Mutating a nanobody against the chaperone NapD

Target, NapD from Alphaproteobacteria: MSDPRWHVSSAVVTVADGAWQEVRRLVEAIDGVEVHGGDDTRLIVTIEGTSTGQLGDKLTEINLMEGVLAANMVFEHAEEPEETTCHST

Starting nanobody, with both chains numbered sequentially: DVQLVESGGGLVQPGGSLRLSCAASGRTFSSNVMGWFRQAPGKAREFVVAIVSTGGTTDAVSLEGRFTISRDNAKNTVYLQINSLRPEDTAVYYCASLNLNFNFGLRLPESYDYWGQGTLVTVSS

Every structure and binding effect here is computed, not measured.

Q: Is G56->H + G105->A likely to strengthen the starting nanobody's binding? In CDR2, G56 grazes target L64; in CDR3, G105 grazes target N63, L69 and A70.

A: No, it probably weakens it greatly, and no reliable complex emerges. Either glycine may supply needed room or backbone flexibility. The starting design remains the baseline, the best so far, on which each step builds.

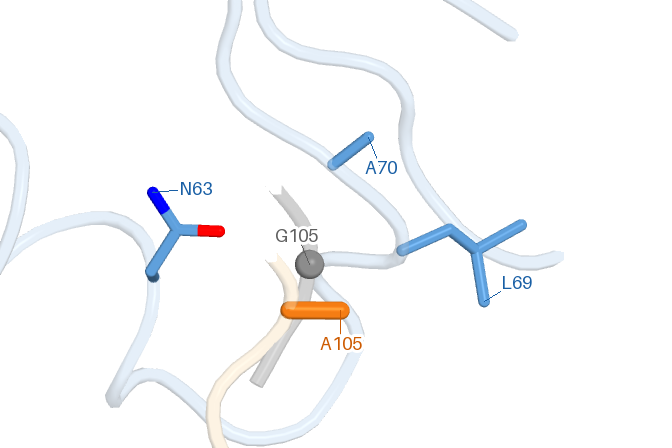
G105->A beside target N63, L69 and A70, with old side chains gray, new ones orange and target residues blue. Throughout, dashed lines are the polar contacts of just the one model drawn; the text counts only contacts that most of the models share.

Q: How would you rate V52->P + G56->R + L106->S? In CDR2, V52 rests against target T60 and L64, and G56 brushes L64. In CDR3, L106 contacts target N63 and L64, its backbone hydrogen-bonding to N63.

A: Very harmful, most likely. The binder's placement becomes uncertain, perhaps because serine gives up nonpolar contact with L64, though all three mutations are suspects.

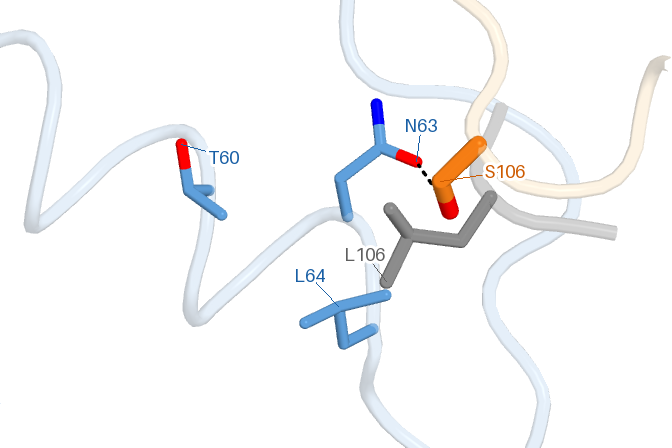
L106->S with target T60, N63 and L64.

Q: Should T54->D + F102->L count as a predicted gain? T54, in CDR2, has no lasting contact. F102, in CDR3, lies against target G56, L59 and M73, pairing backbones with M73.

A: No, it is predicted to lose binding. L102 keeps L59 and M73 but loses target G56, while binder N103 gains a hydrogen bond to the M73 backbone. Leucine may cover too little surface, although D54 could also contribute.

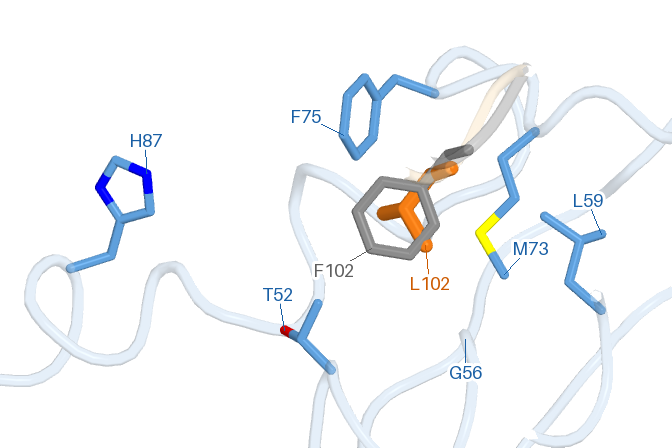
F102->L near target G56, L59 and M73.

Q: Is N103->D + L106->K likely to strengthen binding? N103, in CDR3, touches target N72, and L106 meets target N63 and L64.

A: No, it probably weakens it sharply, leaving no dependable arrangement. Both mutations bring charge into the interface, where shedding water may be costly.

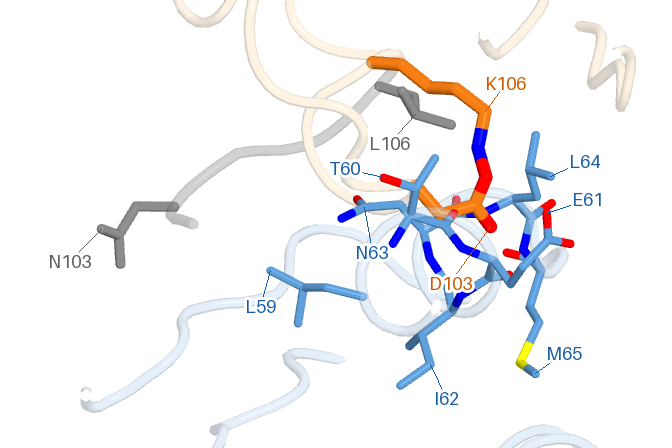
L106->K + N103->D overlaid on the baseline pose, near target T60, N63 and L64.

Q: How does V52->R + T54->R + F102->L rate? V52 contacts target T60 and L64, T54 has no regular partner, and F102 covers target G56, L59 and M73.

A: Very harmful, most likely, with no settled complex. L102 still docked in the previous variant carrying it, so suspicion falls on the arginines, especially the one replacing a compact nonpolar contact at 52.

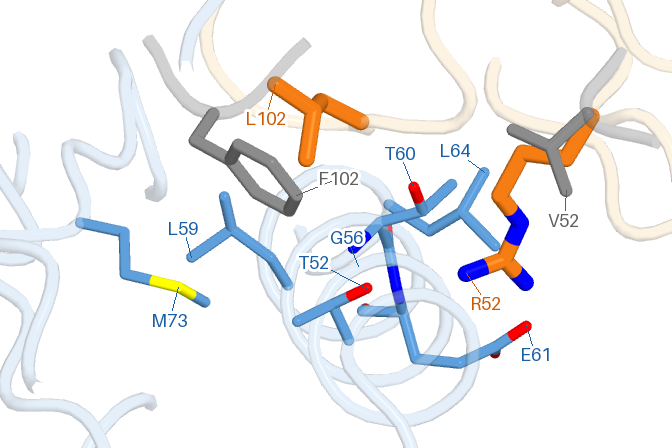
F102->L + V52->R overlaid on the baseline pose, near target L59, T60, L64 and M73.

Q: Is T57->I + F102->M + L106->D a predicted gain? T57, in CDR2, skims target L64; F102 meets target G56, L59 and M73; L106 meets target N63 and L64.

A: No, it is expected to lose much of its binding, and the docking is unresolved. Aspartate beside greasy L64 is one plausible cause, losing the aromatic ring another.

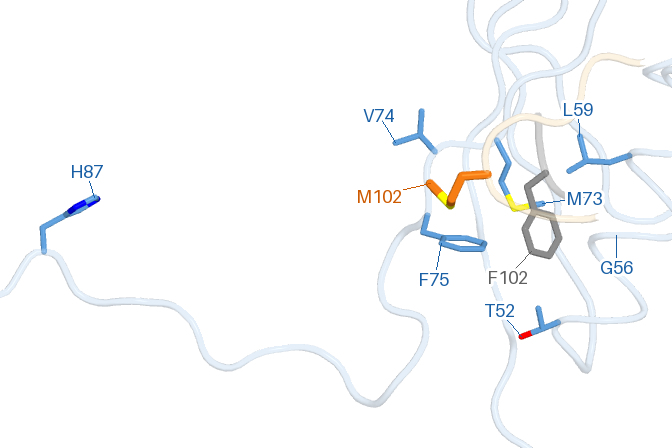
F102->M near target G56, L59 and M73.

Q: Is S53->P likely to strengthen binding? This CDR2 serine has no sustained contact with NapD.

A: Yes, likely. Proline makes none either, so contacts do not explain the gain; it may stiffen the loop in a useful shape. P53 joins the baseline.

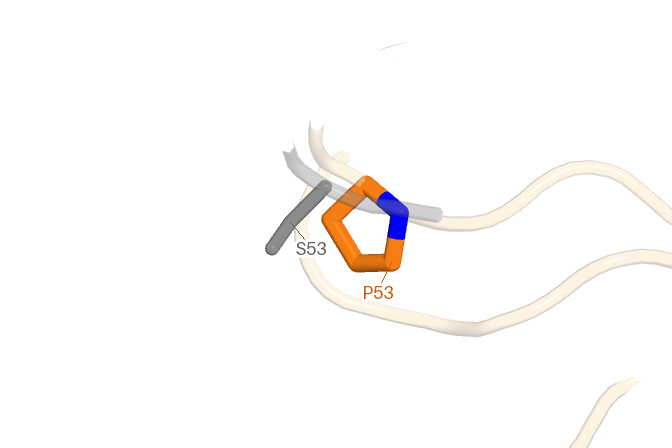
S53->P, with no target residue close enough to draw.

Q: How would you rate G105->R + L108->I? Both CDR3 residues lightly touch target L69 and A70, and G105 also grazes N63.

A: Very harmful, most likely. No trustworthy pose appears. Arginine may not fit where glycine sat, though isoleucine's effect cannot be separated.

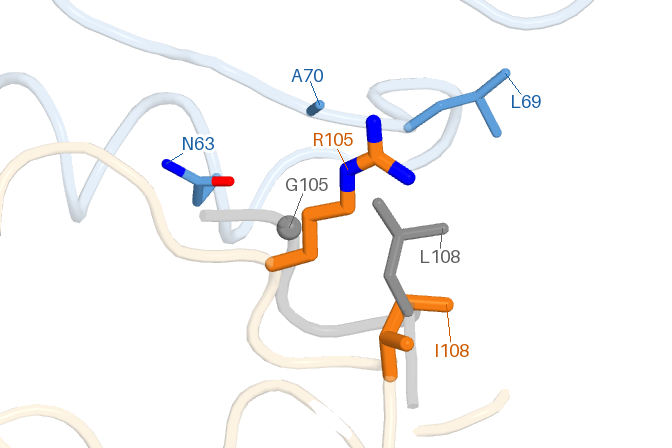
G105->R + L108->I beside target N63, L69 and A70.

Q: Should D59->K + R107->K count as a predicted gain? D59, in CDR2, grazes target E66. R107, in CDR3, hydrogen-bonds to the backbone of target N63, L64, M65 and V68.

A: Yes, it is predicted to gain binding. K107 keeps the bonds to M65 and V68, K59 has no stable contact, and binder T58 gains a hydrogen bond to the target L64 backbone. That bond, or removing a negative charge near E66, may explain it. Both lysines enter the baseline.

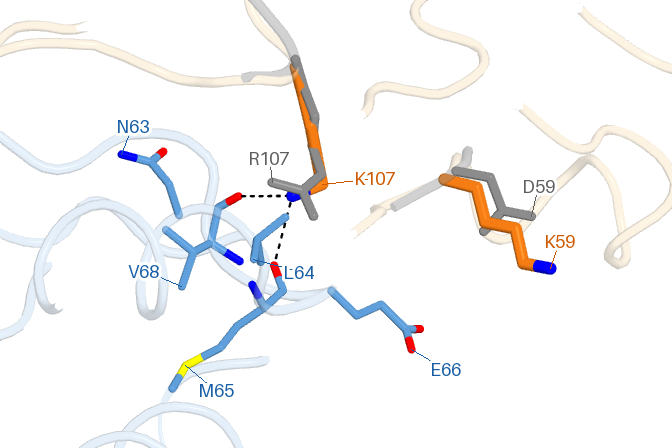
R107->K + D59->K near target N63, L64, M65, E66 and V68.

Q: Is T58->Y + F102->Y + G105->A likely to strengthen binding? T58, in CDR2, touches and hydrogen-bonds to target L64. F102 now spans target T52, G56, L59, M73 and F75, while G105 skims target N63, L69 and A70.

A: No, it probably weakens it severely, and the model finds no clear placement. Crowding at 58 or 105, or a hydroxyl in the nonpolar site at 102, could each be responsible.

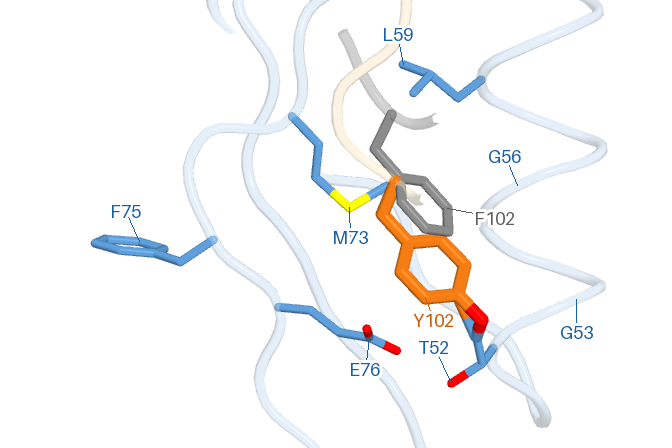
F102->Y near target T52, G56, L59, M73 and F75.

Q: How does N103->I + L106->F rate? N103 leans on target N72, and L106 on target N63 and L64.

A: Very harmful, most likely. A complex still forms, with I103 only brushing N72 and F106 adding target T60 to its contacts. The looser N72 contact or the ring's bulk may matter; extra hydrophobicity is apparently not enough.

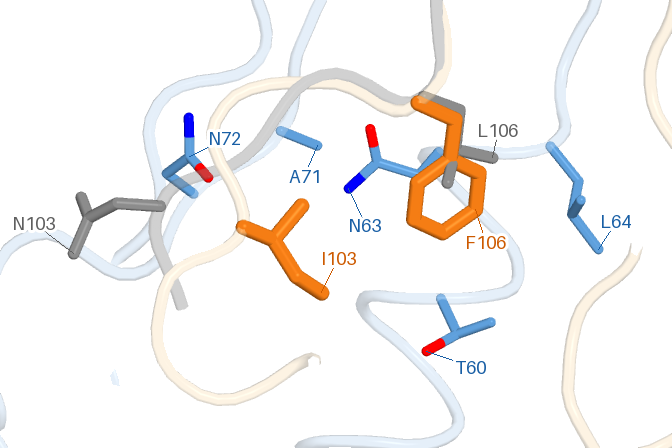
L106->F + N103->I near target T60, N63, L64 and N72, with the old binder overlaid on the new pose.

Q: Is G105->F a predicted gain? The glycine lies lightly against target N63, L69 and A70.

A: No, the predicted loss is large, and no convincing complex remains. Here position 105 is tested alone. Its light contacts probably reflect a tight gap or a backbone shape that suits glycine.

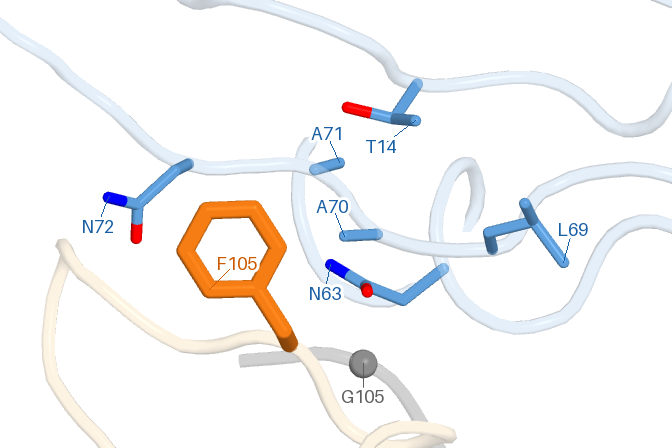
G105->F near target N63, L69, A70 and N72.

Q: Is V33->A + N99->K + F102->W likely to strengthen binding? V33 in CDR1 and N99 in CDR3 have no persistent contacts; F102 covers target T52, G56, L59, M73 and F75.

A: Yes, likely. W102 keeps T52, G56 and M73, including the backbone bond, and trades L59 and F75 for L55. Binder K107 now rests against target E66, and binder L108 against target L69. The broader ring may seat the loop better, but A33 and K99, though still without contacts, could help indirectly. All three join the baseline.

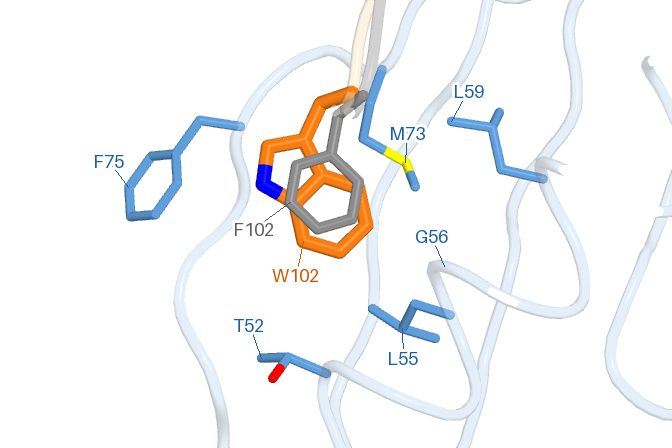
F102->W among target T52, L55, G56, L59, M73 and F75.

Q: How would you rate K107->S? The lysine hydrogen-bonds to the backbone of target M65 and V68 and lies against E66.

A: Very harmful, most likely, with the pose left in doubt. Serine presumably lacks the reach for those backbone oxygens and the charge to complement E66.

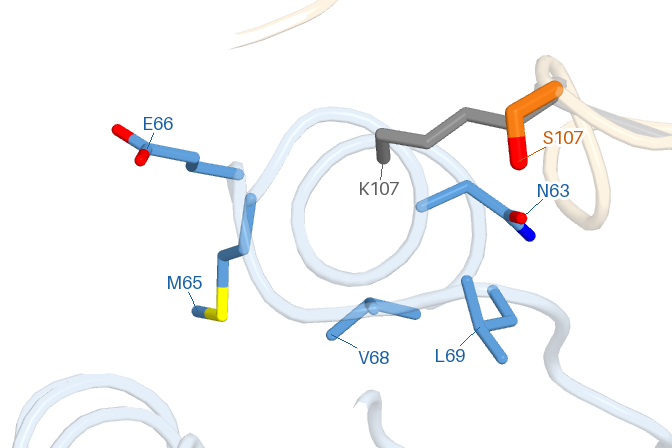
K107->S overlaid on the baseline pose, near target M65, E66 and V68.

Q: Should K59->D + W102->F + K107->R, restoring three starting residues, count as a predicted gain? K59 has no steady partner, W102 meets target T52, L55, G56 and M73, and K107 engages target M65, E66 and V68.

A: No, it is predicted to lose binding. F102 exchanges T52 and L55 for L59 and F75, R107 only grazes its partners, and D59 stays unengaged. Binder L106 also loses its backbone bond to target N63. A looser CDR3 fit seems likely, with no single mutation to blame.

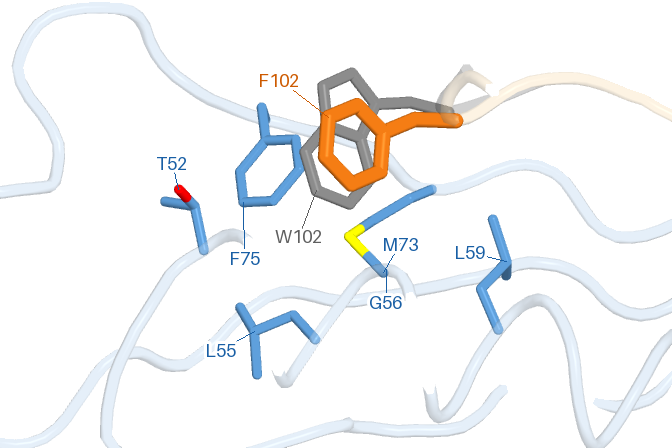
W102->F among target T52, L55, G56, L59, M73 and F75.

Q: Is V52->G likely to strengthen binding? The valine sits against target T60 and L64.

A: No, it probably weakens it. Glycine retains only a faint touch on L64, and binder L108 loses its hold on target L69. Valine appears to fill useful space against the helix.

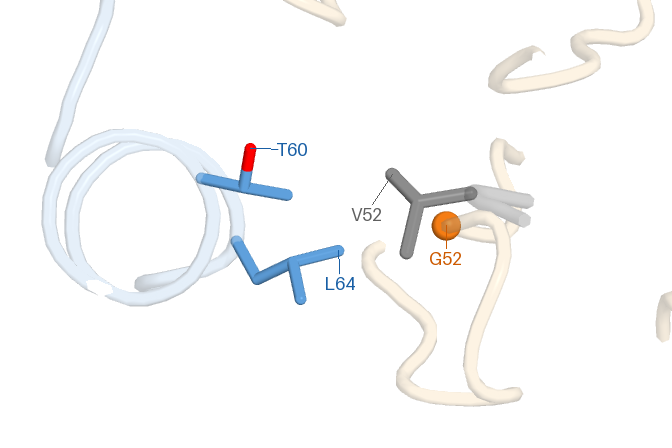
V52->G beside target T60 and L64.

Q: How does G105->F rate on the present baseline? G105 still skims target N63, L69 and A70.

A: Very harmful, most likely, again without a credible pose. The intervening mutations seem to have made no room for the ring.

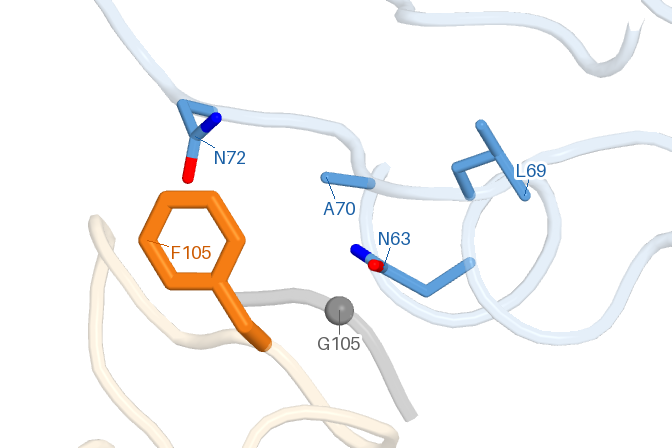
G105->F beside target N63, L69, A70 and N72.

Q: Is L108->Y a predicted gain? The leucine nestles against target L69.

A: No, it is predicted to lose binding heavily. Tyrosine touches both L69 and A70, so the contacts do not explain the loss. Its rigid, polar-tipped ring may suit this nonpolar spot poorly.

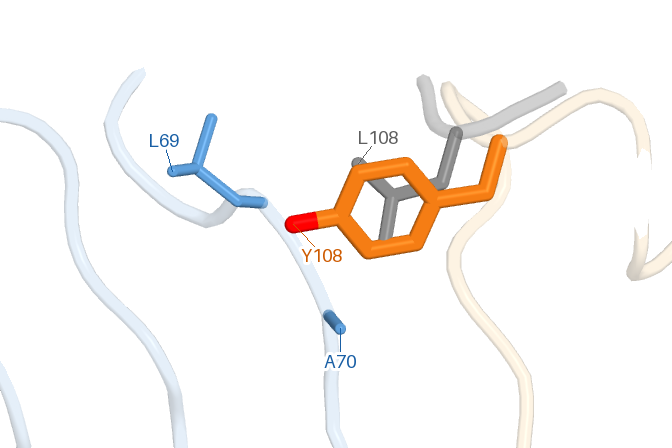
L108->Y beside target L69 and A70.

Q: Is T58->N + N101->Y + L106->T likely to strengthen binding? T58 touches and hydrogen-bonds to target L64, N101 in CDR3 brushes target L59, and L106 contacts target N63 and L64.

A: No, it probably weakens it drastically, leaving the complex ill defined. Two mutations reduce nonpolar surface around L64, a plausible cause, though Y101 may contribute.

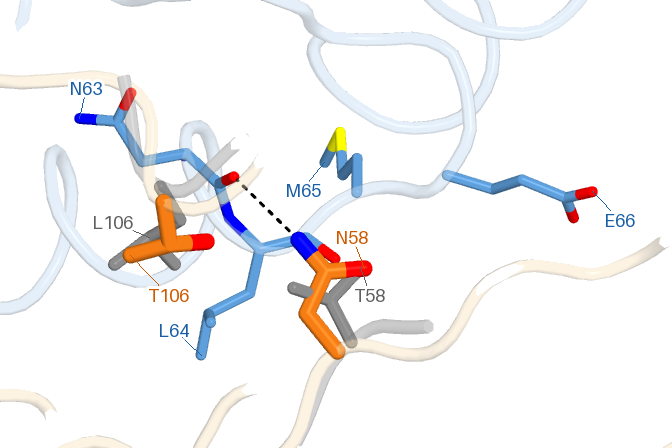
T58->N + L106->T near target N63, L64, M65 and E66.

The best design carries V33->A + S53->P + D59->K + N99->K + F102->W + R107->K. It is predicted to bind far better than the start, with a confidently modelled interface.

Final nanobody: DVQLVESGGGLVQPGGSLRLSCAASGRTFSSNAMGWFRQAPGKAREFVVAIVPTGGTTKAVSLEGRFTISRDNAKNTVYLQINSLRPEDTAVYYCASLKLNWNFGLKLPESYDYWGQGTLVTVSS

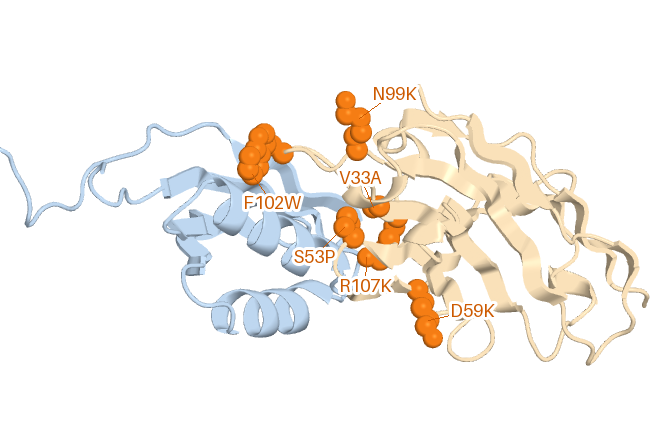
The final complex, with target pale blue, binder pale orange and side chains that differ from the start as orange spheres.

The predictions favor a CDR3 that lies along NapD's helix and pairs with its strand. Binder 102 suits a large aromatic, tryptophan in the best design, against target T52, L55, G56 and M73. Binder W102 and F104 make backbone bonds with target M73 and A71, with N103 against target N72 between them. Binder F104 and L106 both contact and hydrogen-bond to target N63.

Around target L64, the models favor modest, largely nonpolar side chains: binder V52, T58 and L106. They also favor lysine at binder 107 to reach the target's M65 to V68 loop, leucine at 108 against target L69, and proline at 53 behind the contacts. Framework V61 meets target E66.

They argue against shortening binder 52 or 107, putting tyrosine at 108, or replacing G105, where every variant fares far worse. Every replacement of L106 does too, but always alongside other mutations, so that warning is less certain.